# Substitutions in an antibody Fv against a sulfur carrier protein

A lone phenylalanine sits just ahead of the glycine-rich tail of the target, a sulfur carrier protein from Bacillota. The site also offers hydrophobic strands, glutamates and arginines. All structures and binding outcomes here come from computation, not measurement.

Target: MRLLVNGREVEIADGLSIAGYVAERSLIPERIIVEHNAEIINRDQWETVVLNEADQLEILTFVGGG

Starting Fv: VH: QVQLQESGPGLVKPSQTLSLSCTVSGGSSSSSKYGGSWIRQYPGKGLEWIGYITPRGATLYNPSLKSRITISQHTSENQFSLKLNSVTVADTAVYYCARPDDELPSDILLGIWGQGTMVTVSS VL: QSVLTQPPSASGSPGQSVTISCTGTSSDINDETLVSWYQHHPGKAPKLIISEDNIRPSGVPDRFSGSKSGNTASLTVSGLQAEDEAEYYCSSLTSGNRWVFGGGTKLTVL

The predicted pose of the binder on its target:
Amino acid sequence: MRLLVNGREVEIADGLSIAGYVAERSLIPERIIVEHNAEIINRDQWETVVLNEADQLEILTFVGGG
Amino acid sequence: QVQLQESGPGLVKPSQTLSLSCTVSGGSSSSSKYGGSWIRQYPGKGLEWIGYITPRGATLYNPSLKSRITISQHTSENQFSLKLNSVTVADTAVYYCARPDDELPSDILLGIWGQGTMVTVSS
Amino acid sequence: QSVLTQPPSASGSPGQSVTISCTGTSSDINDETLVSWYQHHPGKAPKLIISEDNIRPSGVPDRFSGSKSGNTASLTVSGLQAEDEAEYYCSSLTSGNRWVFGGGTKLTVL
Repeated sequence: MRLLVNGREVEIADGLSIAGYVAERSLIPERIIVEHNAEIINRDQWETVVLNEADQLEILTFVGGG
Repeated sequence: QVQLQESGPGLVKPSQTLSLSCTVSGGSSSSSKYGGSWIRQYPGKGLEWIGYITPRGATLYNPSLKSRITISQHTSENQFSLKLNSVTVADTAVYYCARPDDELPSDILLGIWGQGTMVTVSS
Repeated sequence: QSVLTQPPSASGSPGQSVTISCTGTSSDINDETLVSWYQHHPGKAPKLIISEDNIRPSGVPDRFSGSKSGNTASLTVSGLQAEDEAEYYCSSLTSGNRWVFGGGTKLTVL
């Protein structure tokens, strides 16, 4: 399925959750804020939120491009 | 150089709503590319984070205050705002707005702050 | 409620070094969290002086340094100068995506 991540189109496996996406991208949970369809999703809910076609995901990061 | 400036009334009566604006000026980018935070400091005490609004308008509030807080964006005016309902004397503080700095590659860090505005809640 | 613990005050003479501690719960400060430090002179905007535990933003003197071990972060100010007299706050992002601050440390240069 295809969705937007930080304004760019990304193809991912069907049925992937936010937690699954974070793990697949090797993101450090303590260093990001995840916004799904204009709603901030708490870390404890990432496993229950399933990503859908054409969803908008914004990953806000602490760490600069070092 | 980006600058943030808080504005609003310096005196609010108990039970009323405190309304503040943060105006973003300067720099090469509009405030629509960044979120914004509100922070306050009690007289003679430390800082307390109030809440955050993302560039897309999602909000997150301090749980101790969240039933009373509304943070909004006004992107056409390069502003974001804070409303705090049902204020008491305990809400007397210096209120700051802050956002990420263009020169730091972080979406979250509070790299640029306003100078703060004093709000007194008094009956 | 998450609160980072700092000593309420610290002091040193010009040229000395002072270290300010910041202790949190394991959820607020750990190996993966990133601690920030702010310098605040009364009447002015707070200034970010340390990010990512130990990184100085451009324009911050190298006499400011940060470290973190376990659930404690530290700010060290070496070669103290009169202008370093200020309030210093540590800060981290909680698991609930909320900023928390330490209670602040008033640094006095004697």

Binder residues are marked HC (heavy chain) or LC (light chain), and unmarked residues are the target's. Numbering is sequential along each chain. Each trial modifies the running best and is compared with it.

## Trial 1: HC Thr54Ser/LC Glu32Tyr

If HC Thr54Ser/LC Glu32Tyr is made, is the predicted binder stronger or weaker?

Result: Stronger, and it becomes the running best. In CDR-H2, HC Ser54 keeps threonine's hydrogen bond to Glu35 but sheds its packing, while HC Arg56 gains a salt bridge to Glu35. In CDR-L1, LC Tyr32 still lies against Ile28 and Glu30 and keeps the backbone hydrogen bond to Arg31, losing the salt bridge there. Removing a negative charge beside Glu30 may help, but neither substitution is tested alone.

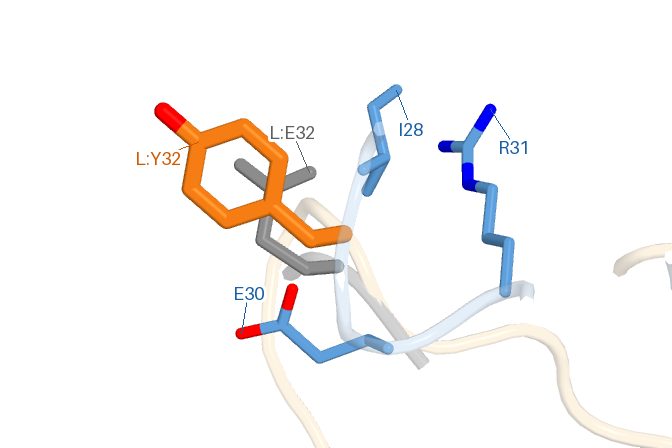
LC Glu32Tyr beside Ile28, Glu30 and Arg31, with the old side chain gray, the new one orange and the target's residues blue. The close-ups each come from a single predicted structure, whose polar contacts are dashed; the description keeps to bonds found in a majority of the models.

## Trial 2: HC Ser54Ala/LC Ser95Thr

Is the HC Ser54Ala/LC Ser95Thr variant predicted to hold the target more tightly?

Result: Seemingly not; its grip loosens greatly. No reliable pose emerges. Alanine lacks the hydroxyl that bonds to Glu35, a plausible cause since LC Ser95, in CDR-L3, only grazes Arg43.

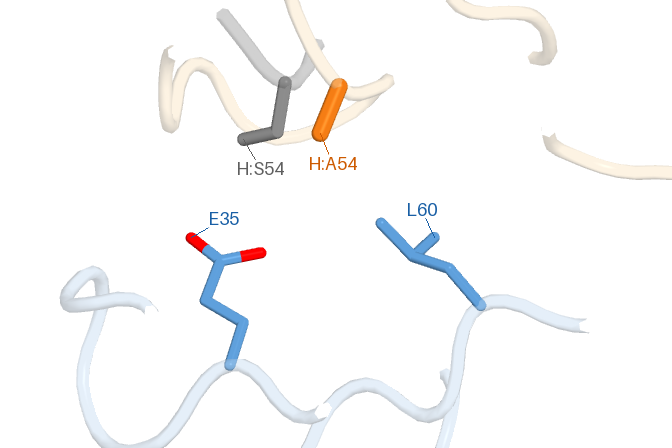
HC Ser54Ala with Glu35 and Leu60.

## Trial 3: HC Leu60Gly/LC Asn97Gly

Does HC Leu60Gly/LC Asn97Gly improve predicted binding?

Result: No, it makes it far worse. HC Leu60 in CDR-H2 rests on Ile40, which glycine hardly reaches, while LC 97 in CDR-L3 makes only faint contact either way. The pose shifts, separating HC Tyr52 from Ile40 and breaking the bond from HC Ser54 to Glu35. Lost hydrophobic support and more flexible loops may both contribute.

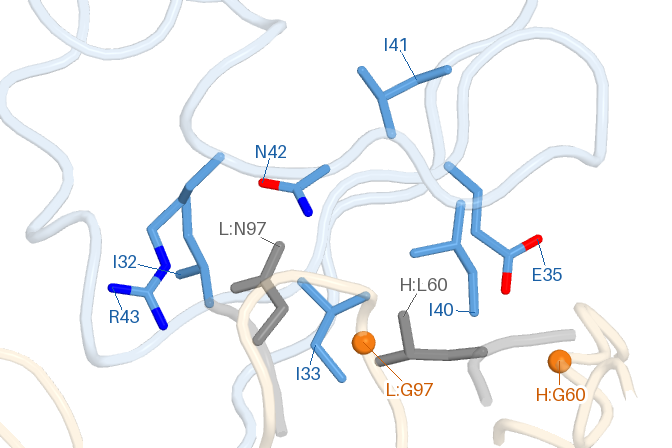
HC Leu60Gly/LC Asn97Gly with Ile33, Glu35, Ile40 and Arg43.

## Trial 4: HC Arg56Ser/Leu109Glu

Does HC Arg56Ser/Leu109Glu yield a better or a worse predicted binder?

Result: A worse binder. HC Arg56 forms salt bridges with Glu35 and Glu58, whereas serine offers just a hydrogen bond to Glu35. In CDR-H3, HC Glu109 touches Phe62 where leucine has no stable contact, but LC Leu93 leaves that ring. This acidic patch probably prefers a positive partner.

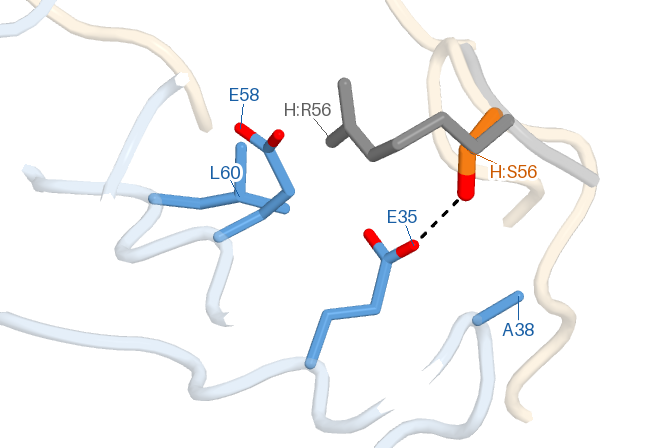
HC Arg56Ser with Glu35 and Glu58.

## Trial 5: HC Tyr52Val/Leu60Met

With HC Tyr52Val/Leu60Met, would you expect a stronger or weaker binder?

Result: Much weaker, by prediction, with no dependable pose. In the running best, both CDR-H2 residues cover Ile40, and HC Tyr52 also meets the target's Leu60. Valine is shorter and methionine more flexible, so shape may matter as much as hydrophobicity.

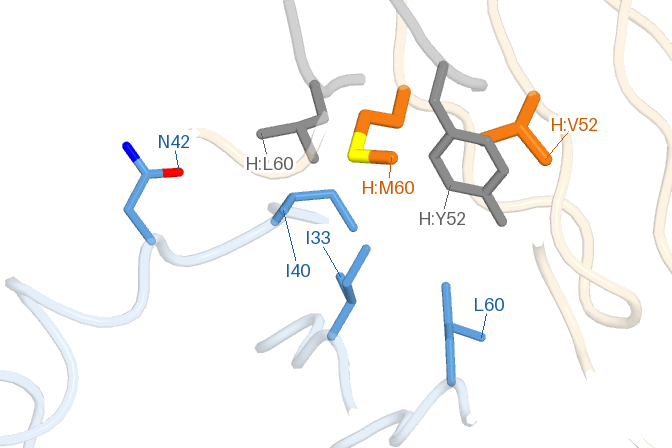
HC Tyr52Val/Leu60Met with Ile40 and the target's Leu60.

## Trial 6: HC Ser54Leu/Asp107Gly

Does the HC Ser54Leu/Asp107Gly variant grip more tightly in the model?

Result: Seemingly not; it is far looser. HC Leu54 trades the Glu35 hydrogen bond for packing against Glu35, Ile40 and Leu60. In CDR-H3, HC Asp107 touches Leu60 and bonds to both the backbone and side chain of Thr61; glycine keeps only the backbone-to-backbone link. The added packing apparently cannot replace these polar contacts.

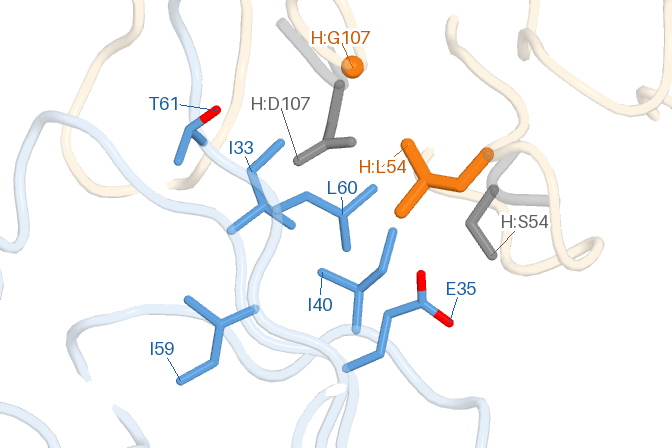
HC Ser54Leu/Asp107Gly with Glu35, Ile40, Leu60 and Thr61.

## Trial 7: HC Ser106Gln/LC Tyr32Phe

Is HC Ser106Gln/LC Tyr32Phe predicted to improve binding?

Result: No, it makes binding worse. HC Ser106 in CDR-H3 hydrogen-bonds to the backbone of Thr61 and Phe62. The longer glutamine finds no lasting contact, and HC Asp107 loses its bond to the Thr61 side chain. LC Phe32 preserves tyrosine's contacts, so the heavy-chain substitution is the likelier cause.

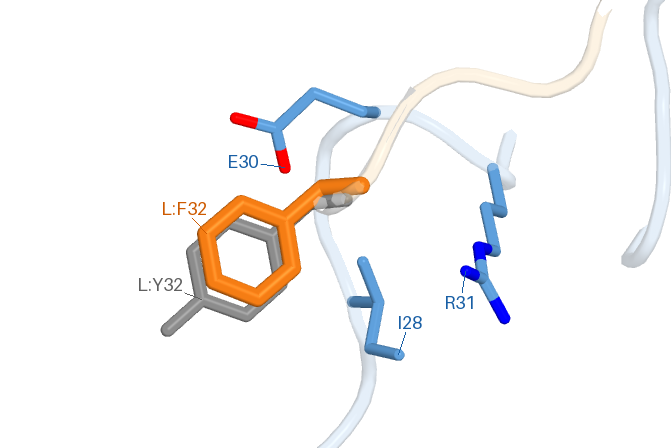
LC Tyr32Phe with Ile28, Glu30 and Arg31.

## Trial 8: HC Ala58Trp/Pro105Val

Is the modelled binder better or worse with HC Ala58Trp/Pro105Val?

Result: Far worse, and the Fv cannot be placed with confidence. HC Ala58 in CDR-H2 nestles among Glu35, Ala38, Glu39 and Ile40, where tryptophan may not fit. HC Pro105 lies against Gly64 with a backbone hydrogen bond, and valine could alter that stretch of CDR-H3.

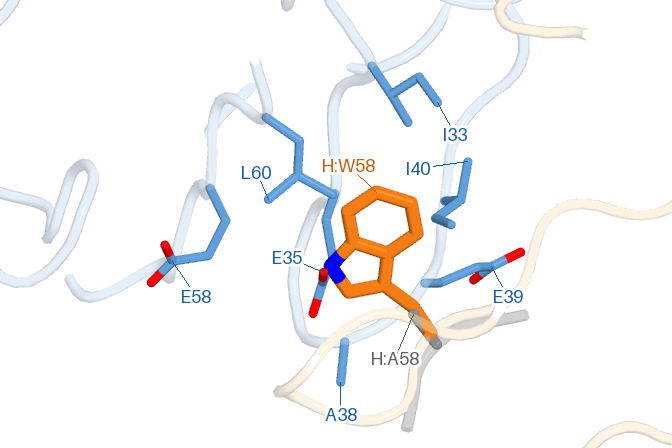
HC Ala58Trp, overlaid on the earlier design's pose, with Glu35, Ala38, Glu39 and Ile40.

## Trial 9: HC Ser54Tyr/LC Glu52Phe

If HC Ser54Tyr/LC Glu52Phe is made, is predicted binding stronger or weaker?

Result: Much weaker, with no trustworthy pose. Tyrosine has a hydroxyl, but probably holds it too far out to bond with Glu35 as serine does. The loss could also come from CDR-L2, where LC Glu52 contacts Val63.

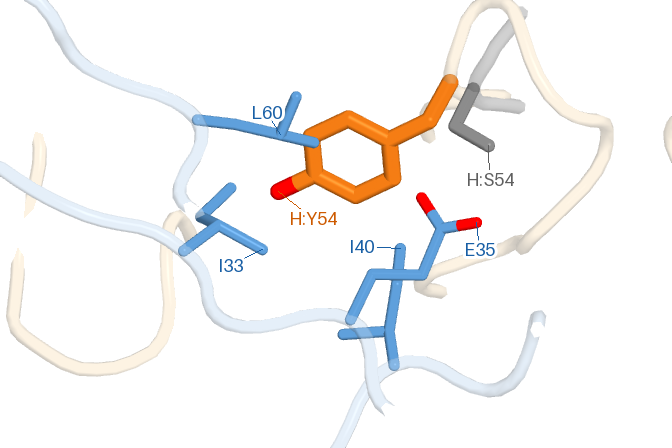
HC Ser54Tyr, overlaid on the earlier design's pose, with Glu35, Ile40 and Leu60.

## Trial 10: HC Ser54Val/Pro105Ile

Is the HC Ser54Val/Pro105Ile variant expected to hold on more tightly?

Result: Seemingly not; its predicted grip is far weaker and its pose unresolved. Valine resembles the original threonine in shape but cannot donate a side-chain hydrogen bond to Glu35. Isoleucine removes the rigid proline ring beside Gly64. Either could be responsible.

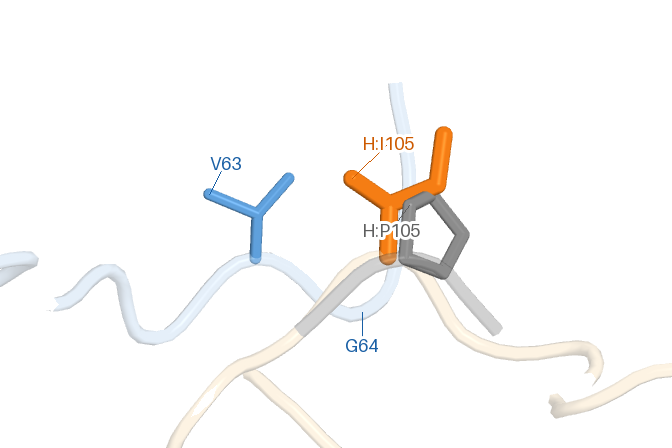
HC Pro105Ile with Val63 and Gly64.

## Trial 11: HC Leu60Tyr/LC Ser95Lys

Does HC Leu60Tyr/LC Ser95Lys improve computed binding?

Result: No, it makes it worse. HC Tyr60 keeps leucine's contact with Ile40 and adds a hydrogen bond to Asn42. LC Lys95 forms a salt bridge with Asp44 and lies along Arg43, which serine merely brushes. These gains do not explain the decline, though a positive charge near Arg43 may be costly.

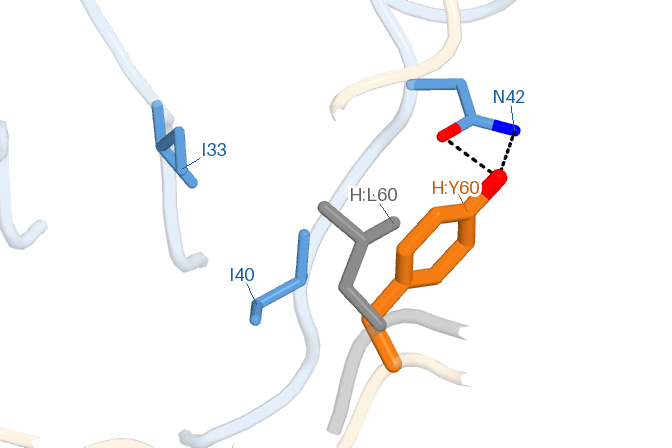
HC Leu60Tyr with Ile33, Ile40 and Asn42.

## Trial 12: HC Asp107Trp/LC Ser95Arg

Does HC Asp107Trp/LC Ser95Arg make a better or a worse binder in the model?

Result: A much worse binder. HC Trp107 leans on Thr61 without any of aspartate's hydrogen bonds, and HC Ser106 loses its bonds to the target's backbone too. LC Arg95 reaches Asp44 but brings like charge close to Arg43. Both disruption and repulsion plausibly contribute.

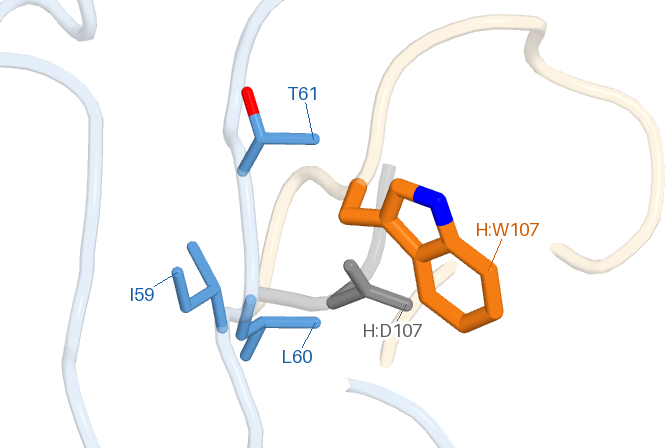
HC Asp107Trp with Ile59, Leu60 and Thr61.

## Trial 13: HC Arg56Lys/Ser106His

With HC Arg56Lys/Ser106His, is the predicted binder stronger or weaker?

Result: Much weaker. HC Lys56 touches Glu58 but loses arginine's salt bridges, suggesting that charge alone cannot replace the broad guanidinium group. HC His106 scarcely meets Thr61, and serine's bonds to the target's backbone disappear.

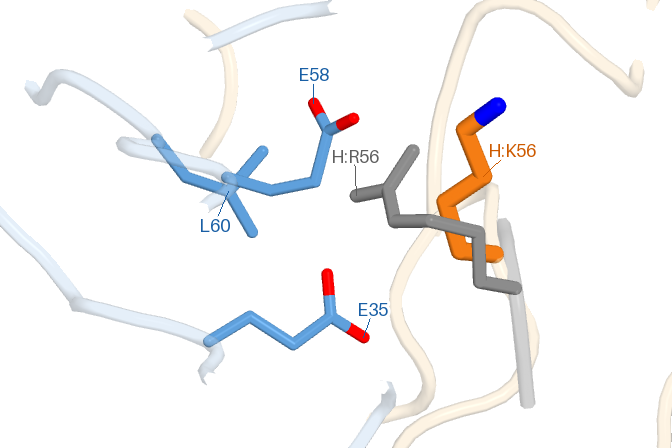
HC Arg56Lys with Glu35 and Glu58.

## Trial 14: LC Leu93Tyr/Asn97Asp

Does the LC Leu93Tyr/Asn97Asp variant hold the target more tightly in the model?

Result: Seemingly yes, and it becomes the running best. In CDR-L3, LC Tyr93 spans Ile33 and Phe62, where leucine reaches only Phe62. Replacing a loosely engaged asparagine, LC Asp97 contacts Asn42, forms a salt bridge with Arg43 and bonds to that arginine's backbone. LC Asp31 and LC Thr94 gain backbone hydrogen bonds to Arg31 and Arg43 respectively, though LC Leu34 leaves Phe62. Wider hydrophobic coverage and complementary charge may share the credit.

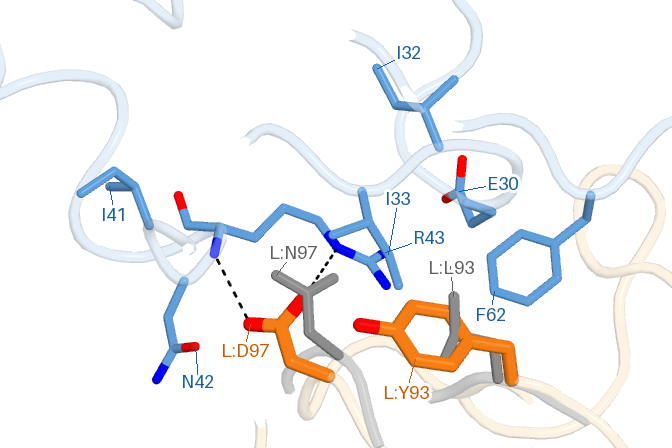
LC Leu93Tyr/Asn97Asp with Ile33, Asn42, Arg43 and Phe62.

## Trial 15: HC Asp107Pro/LC Asp97Tyr

Does HC Asp107Pro/LC Asp97Tyr improve predicted binding?

Result: No, it makes it worse. HC Pro107, lacking both a carboxylate and a backbone NH, touches Phe62 but gives up the bonds to Thr61. LC Tyr97 stays against Asn42 but loses the salt bridge and hydrogen bond to Arg43. New packing around Phe62 seems insufficient compensation.

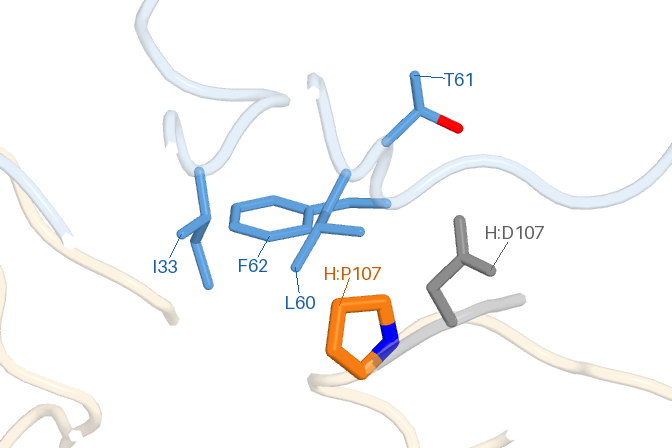
HC Asp107Pro, with the old binder overlaid on the new pose, beside Leu60, Thr61 and Phe62.

## What this target wants from a binder

The best design overall comes from trial 14 and carries HC Thr54Ser and LC Glu32Tyr/Leu93Tyr/Asn97Asp. It is predicted to bind far better than the start, with a confidently modelled interface.

Final Fv: VH: QVQLQESGPGLVKPSQTLSLSCTVSGGSSSSSKYGGSWIRQYPGKGLEWIGYISPRGATLYNPSLKSRITISQHTSENQFSLKLNSVTVADTAVYYCARPDDELPSDILLGIWGQGTMVTVSS VL: QSVLTQPPSASGSPGQSVTISCTGTSSDINDYTLVSWYQHHPGKAPKLIISEDNIRPSGVPDRFSGSKSGNTASLTVSGLQAEDEAEYYCSSYTSGDRWVFGGGTKLTVL

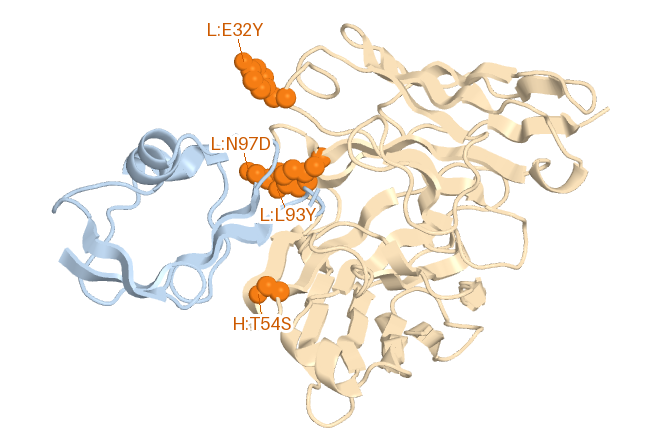
The final complex, with the target pale blue, the binder pale orange and side chains that differ from the start as orange spheres.

Because substitutions come in pairs, preferences at single positions are inferences. In CDR-H2, the predictions favor a small hydroxyl side chain at HC 54 for Glu35 and arginine at HC 56 for Glu35 and Glu58. Around Ile40, they favor keeping HC Tyr52, HC Leu60 and the compact HC Ala58.

In CDR-H3, they favor HC Pro105 beside Gly64 and the short, polar HC Ser106 and HC Asp107 along Thr61 and Phe62. HC Ile108, never varied, covers Ile33, Leu60 and Phe62.

On the light chain, they favor tyrosine at LC 32 against Ile28 and Glu30, tyrosine at LC 93 across Ile33 and Phe62, and a negative charge at LC 97 facing Arg43.

The predictions argue against nonpolar or bulky residues at HC 54, larger ones at HC 106, positive charge at LC 95, and trading the hydrogen bonds to Glu35 or Thr61 for extra packing.